The target is a plasmid stabilization protein from Actinomycetes.

Target sequence (residues named without a prefix): MSYAIEITRPAEKFLDRLSKQQPSDAEAIEDTIEALASEPRPSGCTALKGYSGVWRVWVRGYRISYQVKDDKLIVLVLTISTRDDVYEVLRRYLGRR

Starting antibody Fv (H: heavy, L: light, each chain numbered sequentially): VH: EVQLVQSGAEVKKPGESLKISCKGSGYTFGFRIVGWVRQMPGKGLEWMGYIYPRLSLIRYSEKFKVQVTISADKSISTAYLQWSSLKASDTAMYYCARYYNGDDNNTPSTVWGQGTLVTVSS VL: DIVMTQTPLSLSVTPGQPASISCRSSQSVVDFEGDTELHWYLQKPGQSPQLLIYEVSNRASGVPDRFSGSGSGTDFTLKISRVEAEDVGVYYCMQVVEQPRTFGQGTKVEIK

Predicted structure:
Amino acid sequence: MSYAIEITRPAEKFLDRLSKQQPSDAEAIEDTIEALASEPRPSGCTALKGYSGVWRVWVRGYRISYQVKDDKLIVLVLTISTRDDVYEVLRRYLGRR
Amino acid sequence: EVQLVQSGAEVKKPGESLKISCKGSGYTFGFRIVGWVRQMPGKGLEWMGYIYPRLSLIRYSEKFKVQVTISADKSISTAYLQWSSLKASDTAMYYCARYYNGDDNNTPSTVWGQGTLVTVSS
Amino acid sequence: DIVMTQTPLSLSVTPGQPASISCRSSQSVVDFEGDTELHWYLQKPGQSPQLLIYEVSNRASGVPDRFSGSGSGTDFTLKISRVEAEDVGVYYCMQVVEQPRTFGQGTKVEIK
Repeated sequence: MSYAIEITRPAEKFLDRLSKQQPSDAEAIEDTIEALASEPRPSGCTALKGYSGVWRVWVRGYRISYQVKDDKLIVLVLTISTRDDVYEVLRRYLGRR
Repeated sequence: EVQLVQSGAEVKKPGESLKISCKGSGYTFGFRIVGWVRQMPGKGLEWMGYIYPRLSLIRYSEKFKVQVTISADKSISTAYLQWSSLKASDTAMYYCARYYNGDDNNTPSTVWGQGTLVTVSS
Repeated sequence: DIVMTQTPLSLSVTPGQPASISCRSSQSVVDFEGDTELHWYLQKPGQSPQLLIYEVSNRASGVPDRFSGSGSGTDFTLKISRVEAEDVGVYYCMQVVEQPRTFGQGTKVEIK
């Protein structure tokens, strides 16, 4: 079963900047995101406490936070960050919707 | 330097197929997202959709979803816009565009192809 | 789809005079990180579009300071303090907060 990948504007902007400055890291992140289409909860992923359906994976010191919508077979990449403050960013996202 | 070079102008008849191209160049990851924009003669810009080739992510504006096919060939850094059966109403200028952050000072920018004029007439 | 509505659709301006273009979105264009994804493009006659203003008020590289953007929520404005001959063209607002991305109808600016 394959999920459709979606990406937020903030995640798109992060990857675009990273691809210029750290292209190898950007590729590794893209490989990780691509793999979520066939396995949205890979080994090493964690659920974000307090946010139903929101998960995080690590690659090369980057944190990819994403939402899995099993009923629609969608993986939505929310943020990519090196910071631990992802909960504050996600609270803004979910509170605005 | 990121550049987008489009295939040349096309003169076609209704019912014919067409595939136009947008070839990118730049640093190693030349295509993240490539969008397509239509401009009908004397009209404004219309977003058609985009492709993120690395992720096989394709999104269409609803208006264009059944009218065109967006695709890419990563091995030659080329995005495509394709019609299976052209209509006279497809007569327009078609641009590809890539958005990126940014130059040396991280200012957001866009790169636009030079445009491909498609003329569909009997 | 987010509808972007520009007014006026056409301006005829005496050189050296100010011009103002309005853009209204049918819903918020603010992303969850708080960035307002409202951008302005200029298409000069015979050319591809070029980025003029990004994220409401920031001038793109090489854009003169006579261009300024402002606004919030769903209402945005592009101002040209003194219109010059090289400013002739069609100005578009665009949102990129969600798919599909959408343009306003365009505002044609001419010299009178």

All structures and effects on binding described here are computed, not measured.

## Mutant 1: H:Tyr52 and H:Tyr100

Q: Would phenylalanine in place of H:Tyr52, with asparagine in place of H:Tyr100, strengthen the binder's grip on the target?

A: No, the predicted grip weakens. Phenylalanine lies against Leu15 and Glu30 but lacks the hydroxyl that hydrogen-bonds to Glu30. H:Asn100 loses the tyrosine's faint contact with Asp16, and its neighbours lose backbone hydrogen bonds to Asp16 and Lys20. Either substitution could be responsible.

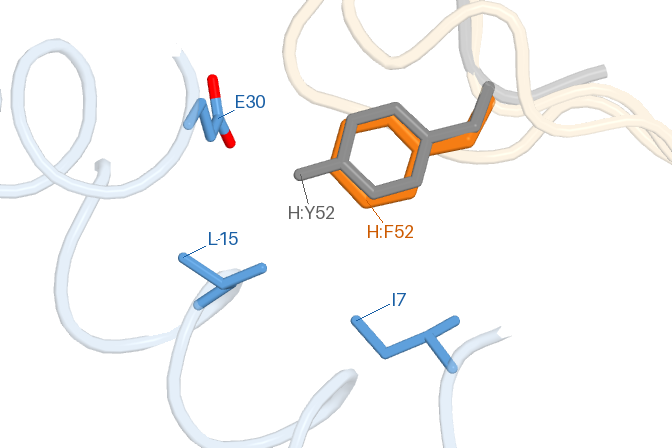
Phenylalanine (orange) in place of H:Tyr52 (gray), with target residues Ile7, Leu15 and Glu30 in blue. Each close-up shows one of several predicted models, with close polar atoms joined by dashes; the text follows the consensus of the predictions, so the two can differ.

## Mutant 2: H:Gly102

Q: Is glutamine in place of H:Gly102 tolerated without loss of affinity?

A: Yes, predicted affinity is about unchanged. The glycine's backbone hydrogen bond to Lys20 gives way to a glancing contact, which suggests that this bond alone is dispensable. The parent is kept.

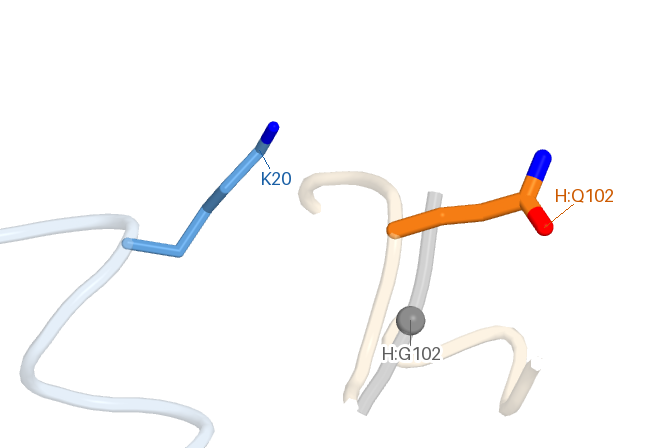
Glutamine in place of H:Gly102, with target Lys20.

## Mutant 3: H:Leu55 and L:Glu33

Q: Does arginine in place of H:Leu55, with phenylalanine in place of L:Glu33, cost us anything in binding?

A: Yes, the predicted loss is large. In the parent, H:Leu55 rests against Glu30 and Ile33 on a target helix, and L:Glu33 against Pro10. The mutant cannot be placed reliably on the target, so its contacts offer no explanation.

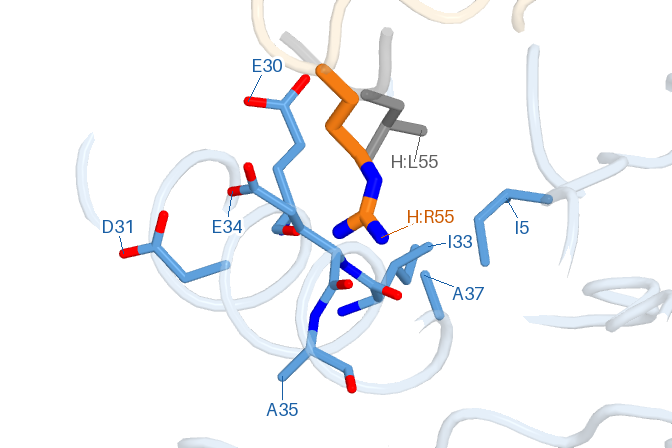
Arginine in place of H:Leu55, overlaid on the parent's pose near target Ile5, Glu30, Ile33 and Glu34.

## Mutant 4: H:Leu57

Q: Would serine in place of H:Leu57 tighten the hold on the target?

A: Yes, modelled binding strengthens. Leucine at this CDR-H2 position leans on Ile5 and Glu6 in a target strand. Serine still touches Ile5 and hydrogen-bonds to its backbone, so a small polar group probably suits the strand better. H:Tyr52 also gains contact with Ile7. This mutant becomes the parent.

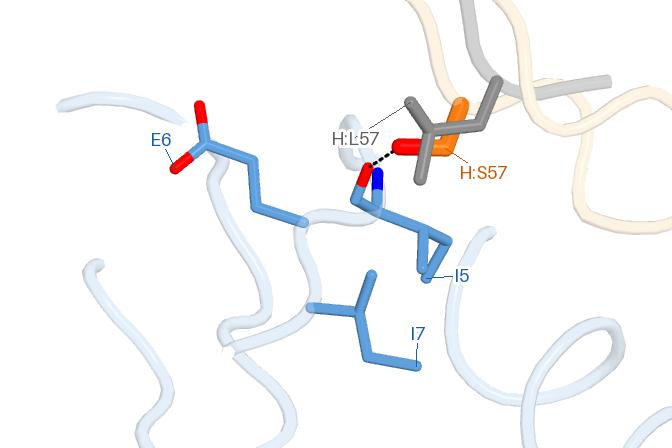
Serine in place of H:Leu57, with target Ile5, Glu6 and Ile7.

## Mutant 5: H:Asn101

Q: Can the binder take aspartate in place of H:Asn101 without losing affinity?

A: Yes, computed affinity stays about level. Asparagine hydrogen-bonds to Asp16 and, through its backbone, to Lys20, whereas aspartate forms a salt bridge with Arg9. The trade appears even, and the parent stays.

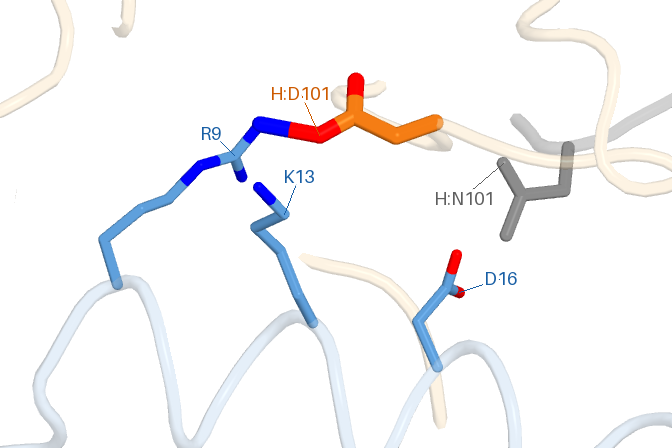
Aspartate in place of H:Asn101, with the parent overlaid on the mutant's pose near target Arg9, Lys13 and Asp16.

## Mutant 6: H:Tyr100

Q: Does glycine in place of H:Tyr100 cost any binding?

A: Yes, predicted binding falls. Tyrosine only grazes Lys20, and glycine only grazes Glu12 and Asp16, so direct contacts explain little. Glycine may loosen CDR-H3, since H:Asn101 loses its backbone hydrogen bond to Lys20. A new salt bridge between L:Asp31 and Lys13 apparently does not compensate.

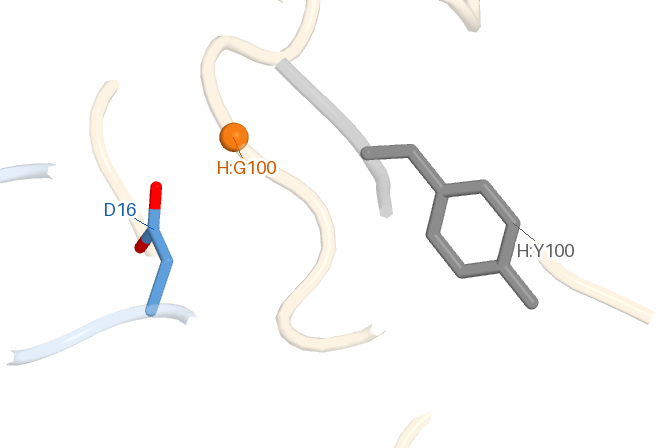
Glycine in place of H:Tyr100, with the parent overlaid on the mutant's pose near target Asp16.

## Mutant 7: H:Phe31

Q: Would histidine in place of H:Phe31 strengthen the grip?

A: No, predicted binding stays roughly where it was. This CDR-H1 phenylalanine lies against Glu27 and Glu30. Histidine keeps only the Glu30 contact but adds a hydrogen bond there, perhaps offsetting losses elsewhere, such as the salt bridge from L:Glu33 to Arg92. Phenylalanine is retained.

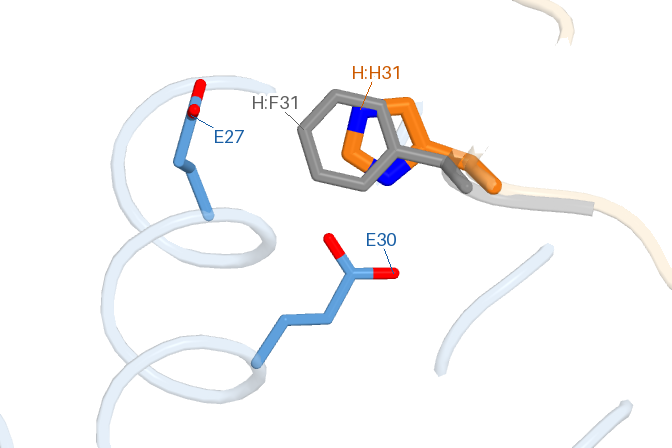
Histidine in place of H:Phe31, with target Glu27 and Glu30.

## Mutant 8: H:Arg54

Q: Is aspartate in place of H:Arg54 tolerated with affinity intact?

A: No, affinity is predicted to drop. Arginine forms salt bridges with Asp31 and Glu34 on an acidic stretch of target helix. Aspartate gives these up and puts a negative charge beside Glu30, where repulsion is likely.

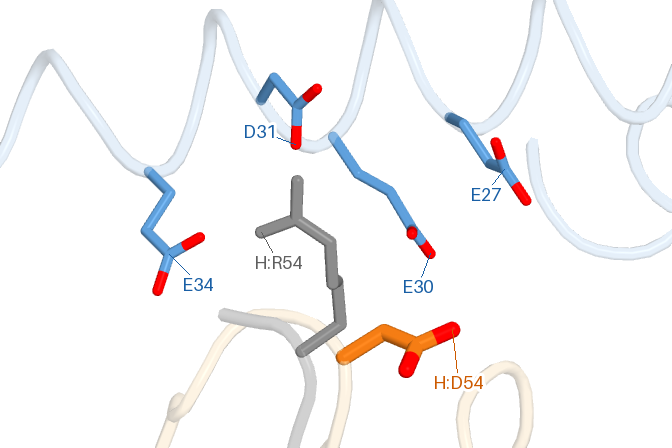
Aspartate in place of H:Arg54, with target Glu27, Glu30, Asp31 and Glu34.

## Mutant 9: H:Leu55

Q: Would isoleucine in place of H:Leu55 give a firmer grip?

A: Yes, computed binding is stronger. Both isomers touch Ile5, Glu30 and Ile33, so the benefit may lie in how the β-branched side chain seats the loop. Nearby, H:Tyr52 gains contact with Leu15 and H:Ser56 hydrogen-bonds to Glu34, although H:Arg54 loses its salt bridge to Glu34. This mutant becomes the parent.

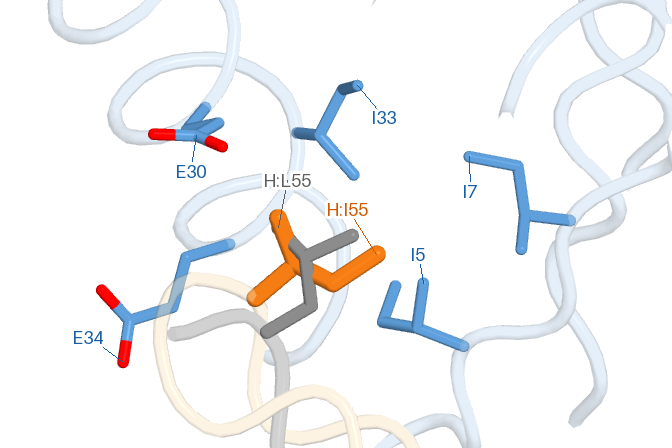
Isoleucine in place of H:Leu55, with target Ile5, Ile7, Glu30, Ile33 and Glu34.

## Mutant 10: H:Arg54 and L:Glu37

Q: Is leucine in place of H:Arg54, with arginine in place of L:Glu37, tolerated without loss of affinity?

A: No, predicted affinity falls sharply, and no dependable binding arrangement emerges. In the parent, H:Arg54 pairs with Glu30 and Asp31, and L:Glu37 with Arg9 and Lys13. Leucine cannot form salt bridges, and the new arginine would face positive charges. Both could hurt, but their effects cannot be separated.

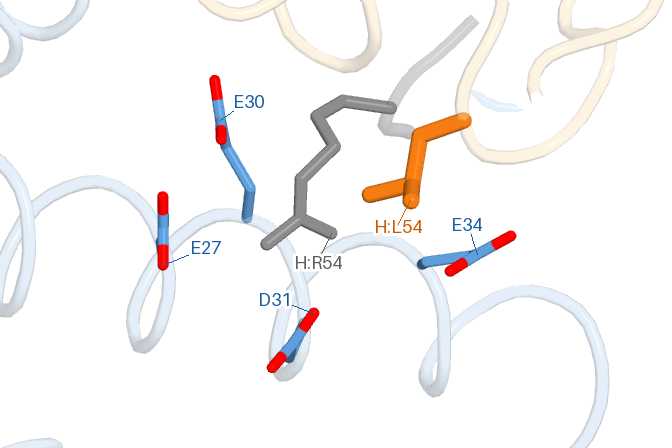
Leucine in place of H:Arg54, overlaid on the parent's pose near target Glu27, Glu30, Asp31 and Glu34.

## Mutant 11: H:Ile55

Q: Does arginine in place of H:Ile55 cost us any binding?

A: Yes, modelled binding is far weaker. Isoleucine nestles against Ile5, Glu30 and Ile33, while arginine lies against Glu34 instead. Contacts in CDR-H1 also shift, and H:Arg32 loses its salt bridge to Glu30. A long, charged side chain seems to fit this largely hydrophobic spot poorly, despite the surrounding acids. That may also help explain mutant 3.

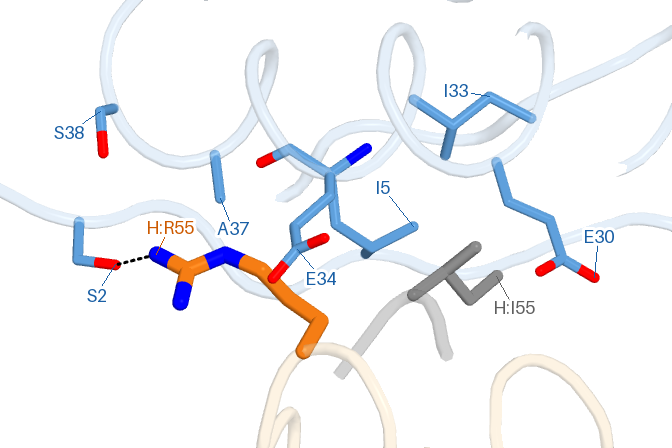
Arginine in place of H:Ile55, with target Ile5, Glu30, Ile33 and Glu34.

## Mutant 12: L:Glu33

Q: Would leucine in place of L:Glu33 improve the hold on the target?

A: No, expected binding is much the same. Leucine keeps the contact with Pro10 and exchanges a salt bridge to Arg92 for hydrophobic contact with Val89. These seem to be of similar value, and the parent keeps its glutamate.

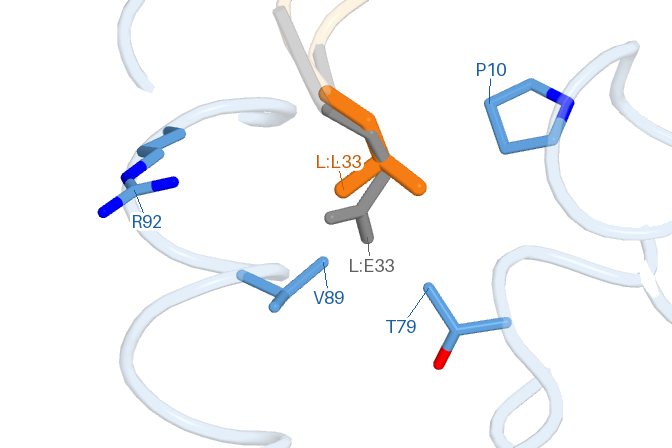
Leucine in place of L:Glu33, with target Pro10, Thr79, Val89 and Arg92.

## Mutant 13: L:Glu55

Q: Is aspartate in place of L:Glu55 tolerated without loss of affinity?

A: No, predicted affinity declines. This CDR-L2 glutamate forms a salt bridge with Lys13, but aspartate makes no lasting contact with the target. It has the same charge and one methylene less, so it probably falls short of the lysine.

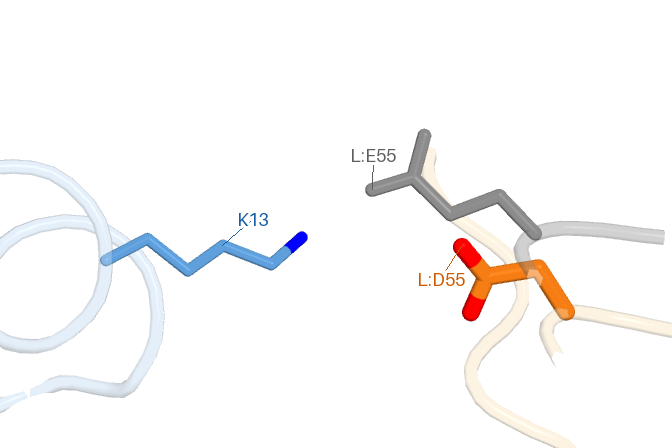
Aspartate in place of L:Glu55, with target Lys13.

## Mutant 14: H:Arg54 and H:Tyr100

Q: Does glycine in place of H:Arg54, with aspartate in place of H:Tyr100, cost anything in binding?

A: No, binding is predicted to improve. Glycine gives up the salt bridges to Glu30 and Asp31 and hardly meets the target. H:Asp100 turns the tyrosine's contact with Lys20 into a salt bridge, although it sits near the like-charged Asp16. H:Phe31 also gains contact with Ser19, Pro23 and Ala26. Neither substitution can be credited alone, and both pass into the new parent.

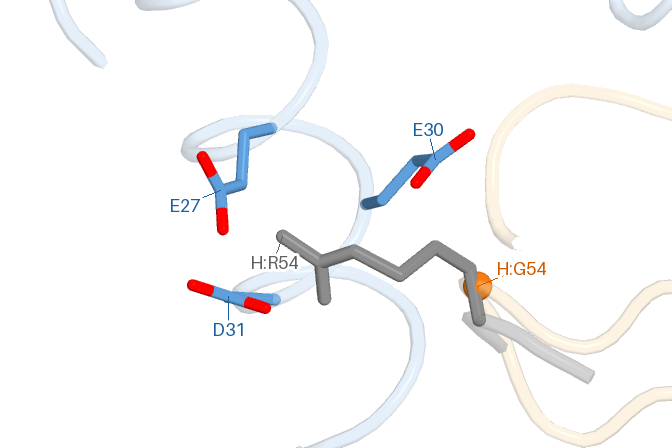
Glycine in place of H:Arg54, with target Glu27, Glu30 and Asp31.

## Mutant 15: H:Asn101

Q: Would aspartate in place of H:Asn101 strengthen the grip of this parent?

A: No, computed binding again changes little. Asparagine hydrogen-bonds to Arg9 and Asp16. Aspartate keeps the backbone bond to Asp16 and forms a salt bridge with Arg9, but lies close to the negative charges of Glu12 and Asp16. Attraction and repulsion plausibly cancel, and asparagine stays.

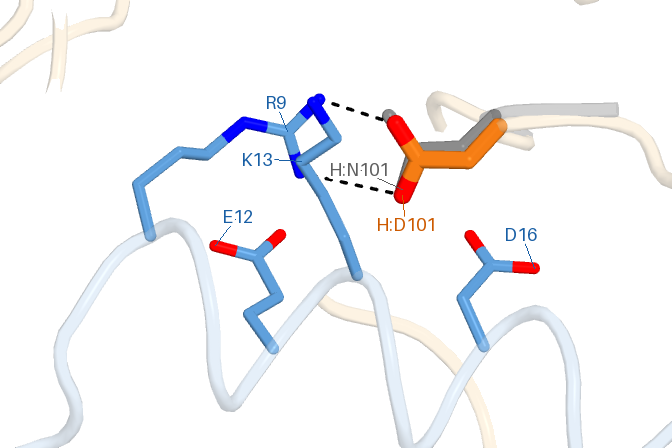
Aspartate in place of H:Asn101, with target Arg9, Glu12, Lys13 and Asp16.

## Mutant 16: H:Gly54

Q: Can the binder accept lysine in place of H:Gly54 without losing affinity?

A: No, modelled affinity drops. Where glycine only brushes the helix, lysine lies against Glu30 and forms a salt bridge with Asp31. However, H:Phe31 loses contact with Ser19, Pro23 and Ala26. The long side chain may shift how the binder sits, costing more in packing than the charge pair returns.

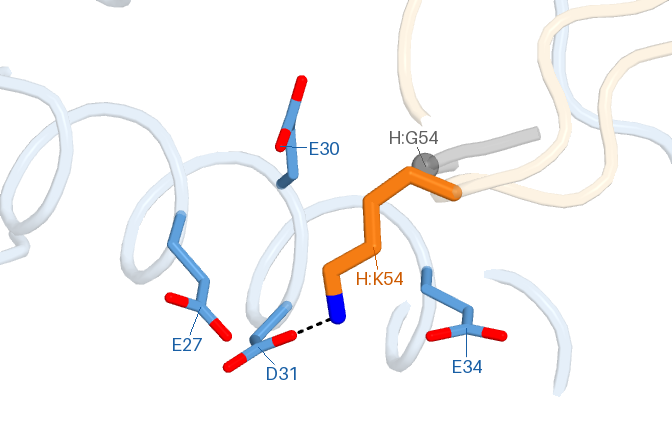
Lysine in place of H:Gly54, with target Glu27, Glu30, Asp31 and Glu34.

## The best design

Mutant 14 is the best of the series and is predicted to bind far better than the starting Fv. It carries glycine in place of H:Arg54, isoleucine in place of H:Leu55, serine in place of H:Leu57 and aspartate in place of H:Tyr100.

Final sequence: VH: EVQLVQSGAEVKKPGESLKISCKGSGYTFGFRIVGWVRQMPGKGLEWMGYIYPGISSIRYSEKFKVQVTISADKSISTAYLQWSSLKASDTAMYYCARYDNGDDNNTPSTVWGQGTLVTVSS VL: DIVMTQTPLSLSVTPGQPASISCRSSQSVVDFEGDTELHWYLQKPGQSPQLLIYEVSNRASGVPDRFSGSGSGTDFTLKISRVEAEDVGVYYCMQVVEQPRTFGQGTKVEIK

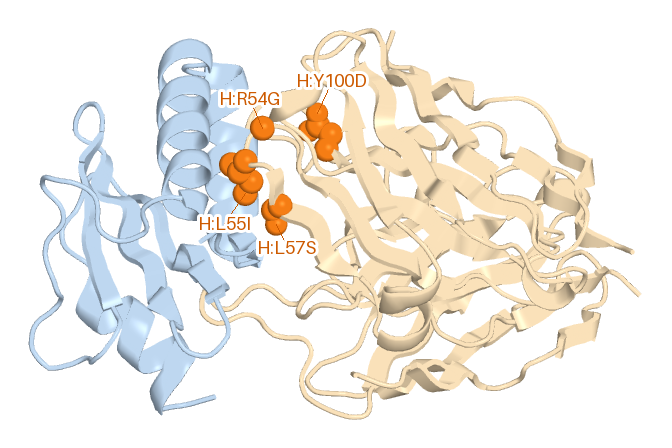
The final complex, with the target in pale blue, the binder in pale orange and side chains that differ from the start as orange spheres.

## What this target wants from a binder

In CDR-H2, the predictions favor a close fit over added positive charge. H:55 does best with isoleucine against the target's Ile5, Ile7 and Ile33, and H:57 with a small hydroxyl side chain that reaches the backbone of Ile5. H:Tyr52 and H:Ser56 supply hydrogen bonds to Glu30 and Glu34. In the presence of H:Asp100, glycine is preferred to lysine at H:54, and it goes with broad packing by H:Phe31.

For the target's basic residues, the predictions favor acids that can reach them: L:Glu37 for Arg9 and Lys13, L:Asp35 and L:Glu55 for Lys13, H:Asp104 for Arg17 and H:Asp100 for Lys20. The modelled interface also includes L:Phe32 against Pro10, Val89 and Tyr93, and salt bridges from H:Arg32, H:Arg59 and L:Arg101 to Asp16, Glu6 and Glu12 respectively, although no mutant tests these four binder positions. Histidine at H:31, aspartate at H:101, glutamine at H:102 and leucine at L:33 make little computed difference.

The predictions argue most strongly against arginine at H:55, and also against aspartate or lysine at H:54, glycine at H:100 and a shorter acid at L:55. Removing the hydroxyl of H:Tyr52 or reversing the charge of L:Glu37 looks risky too, though each is tested only alongside another substitution.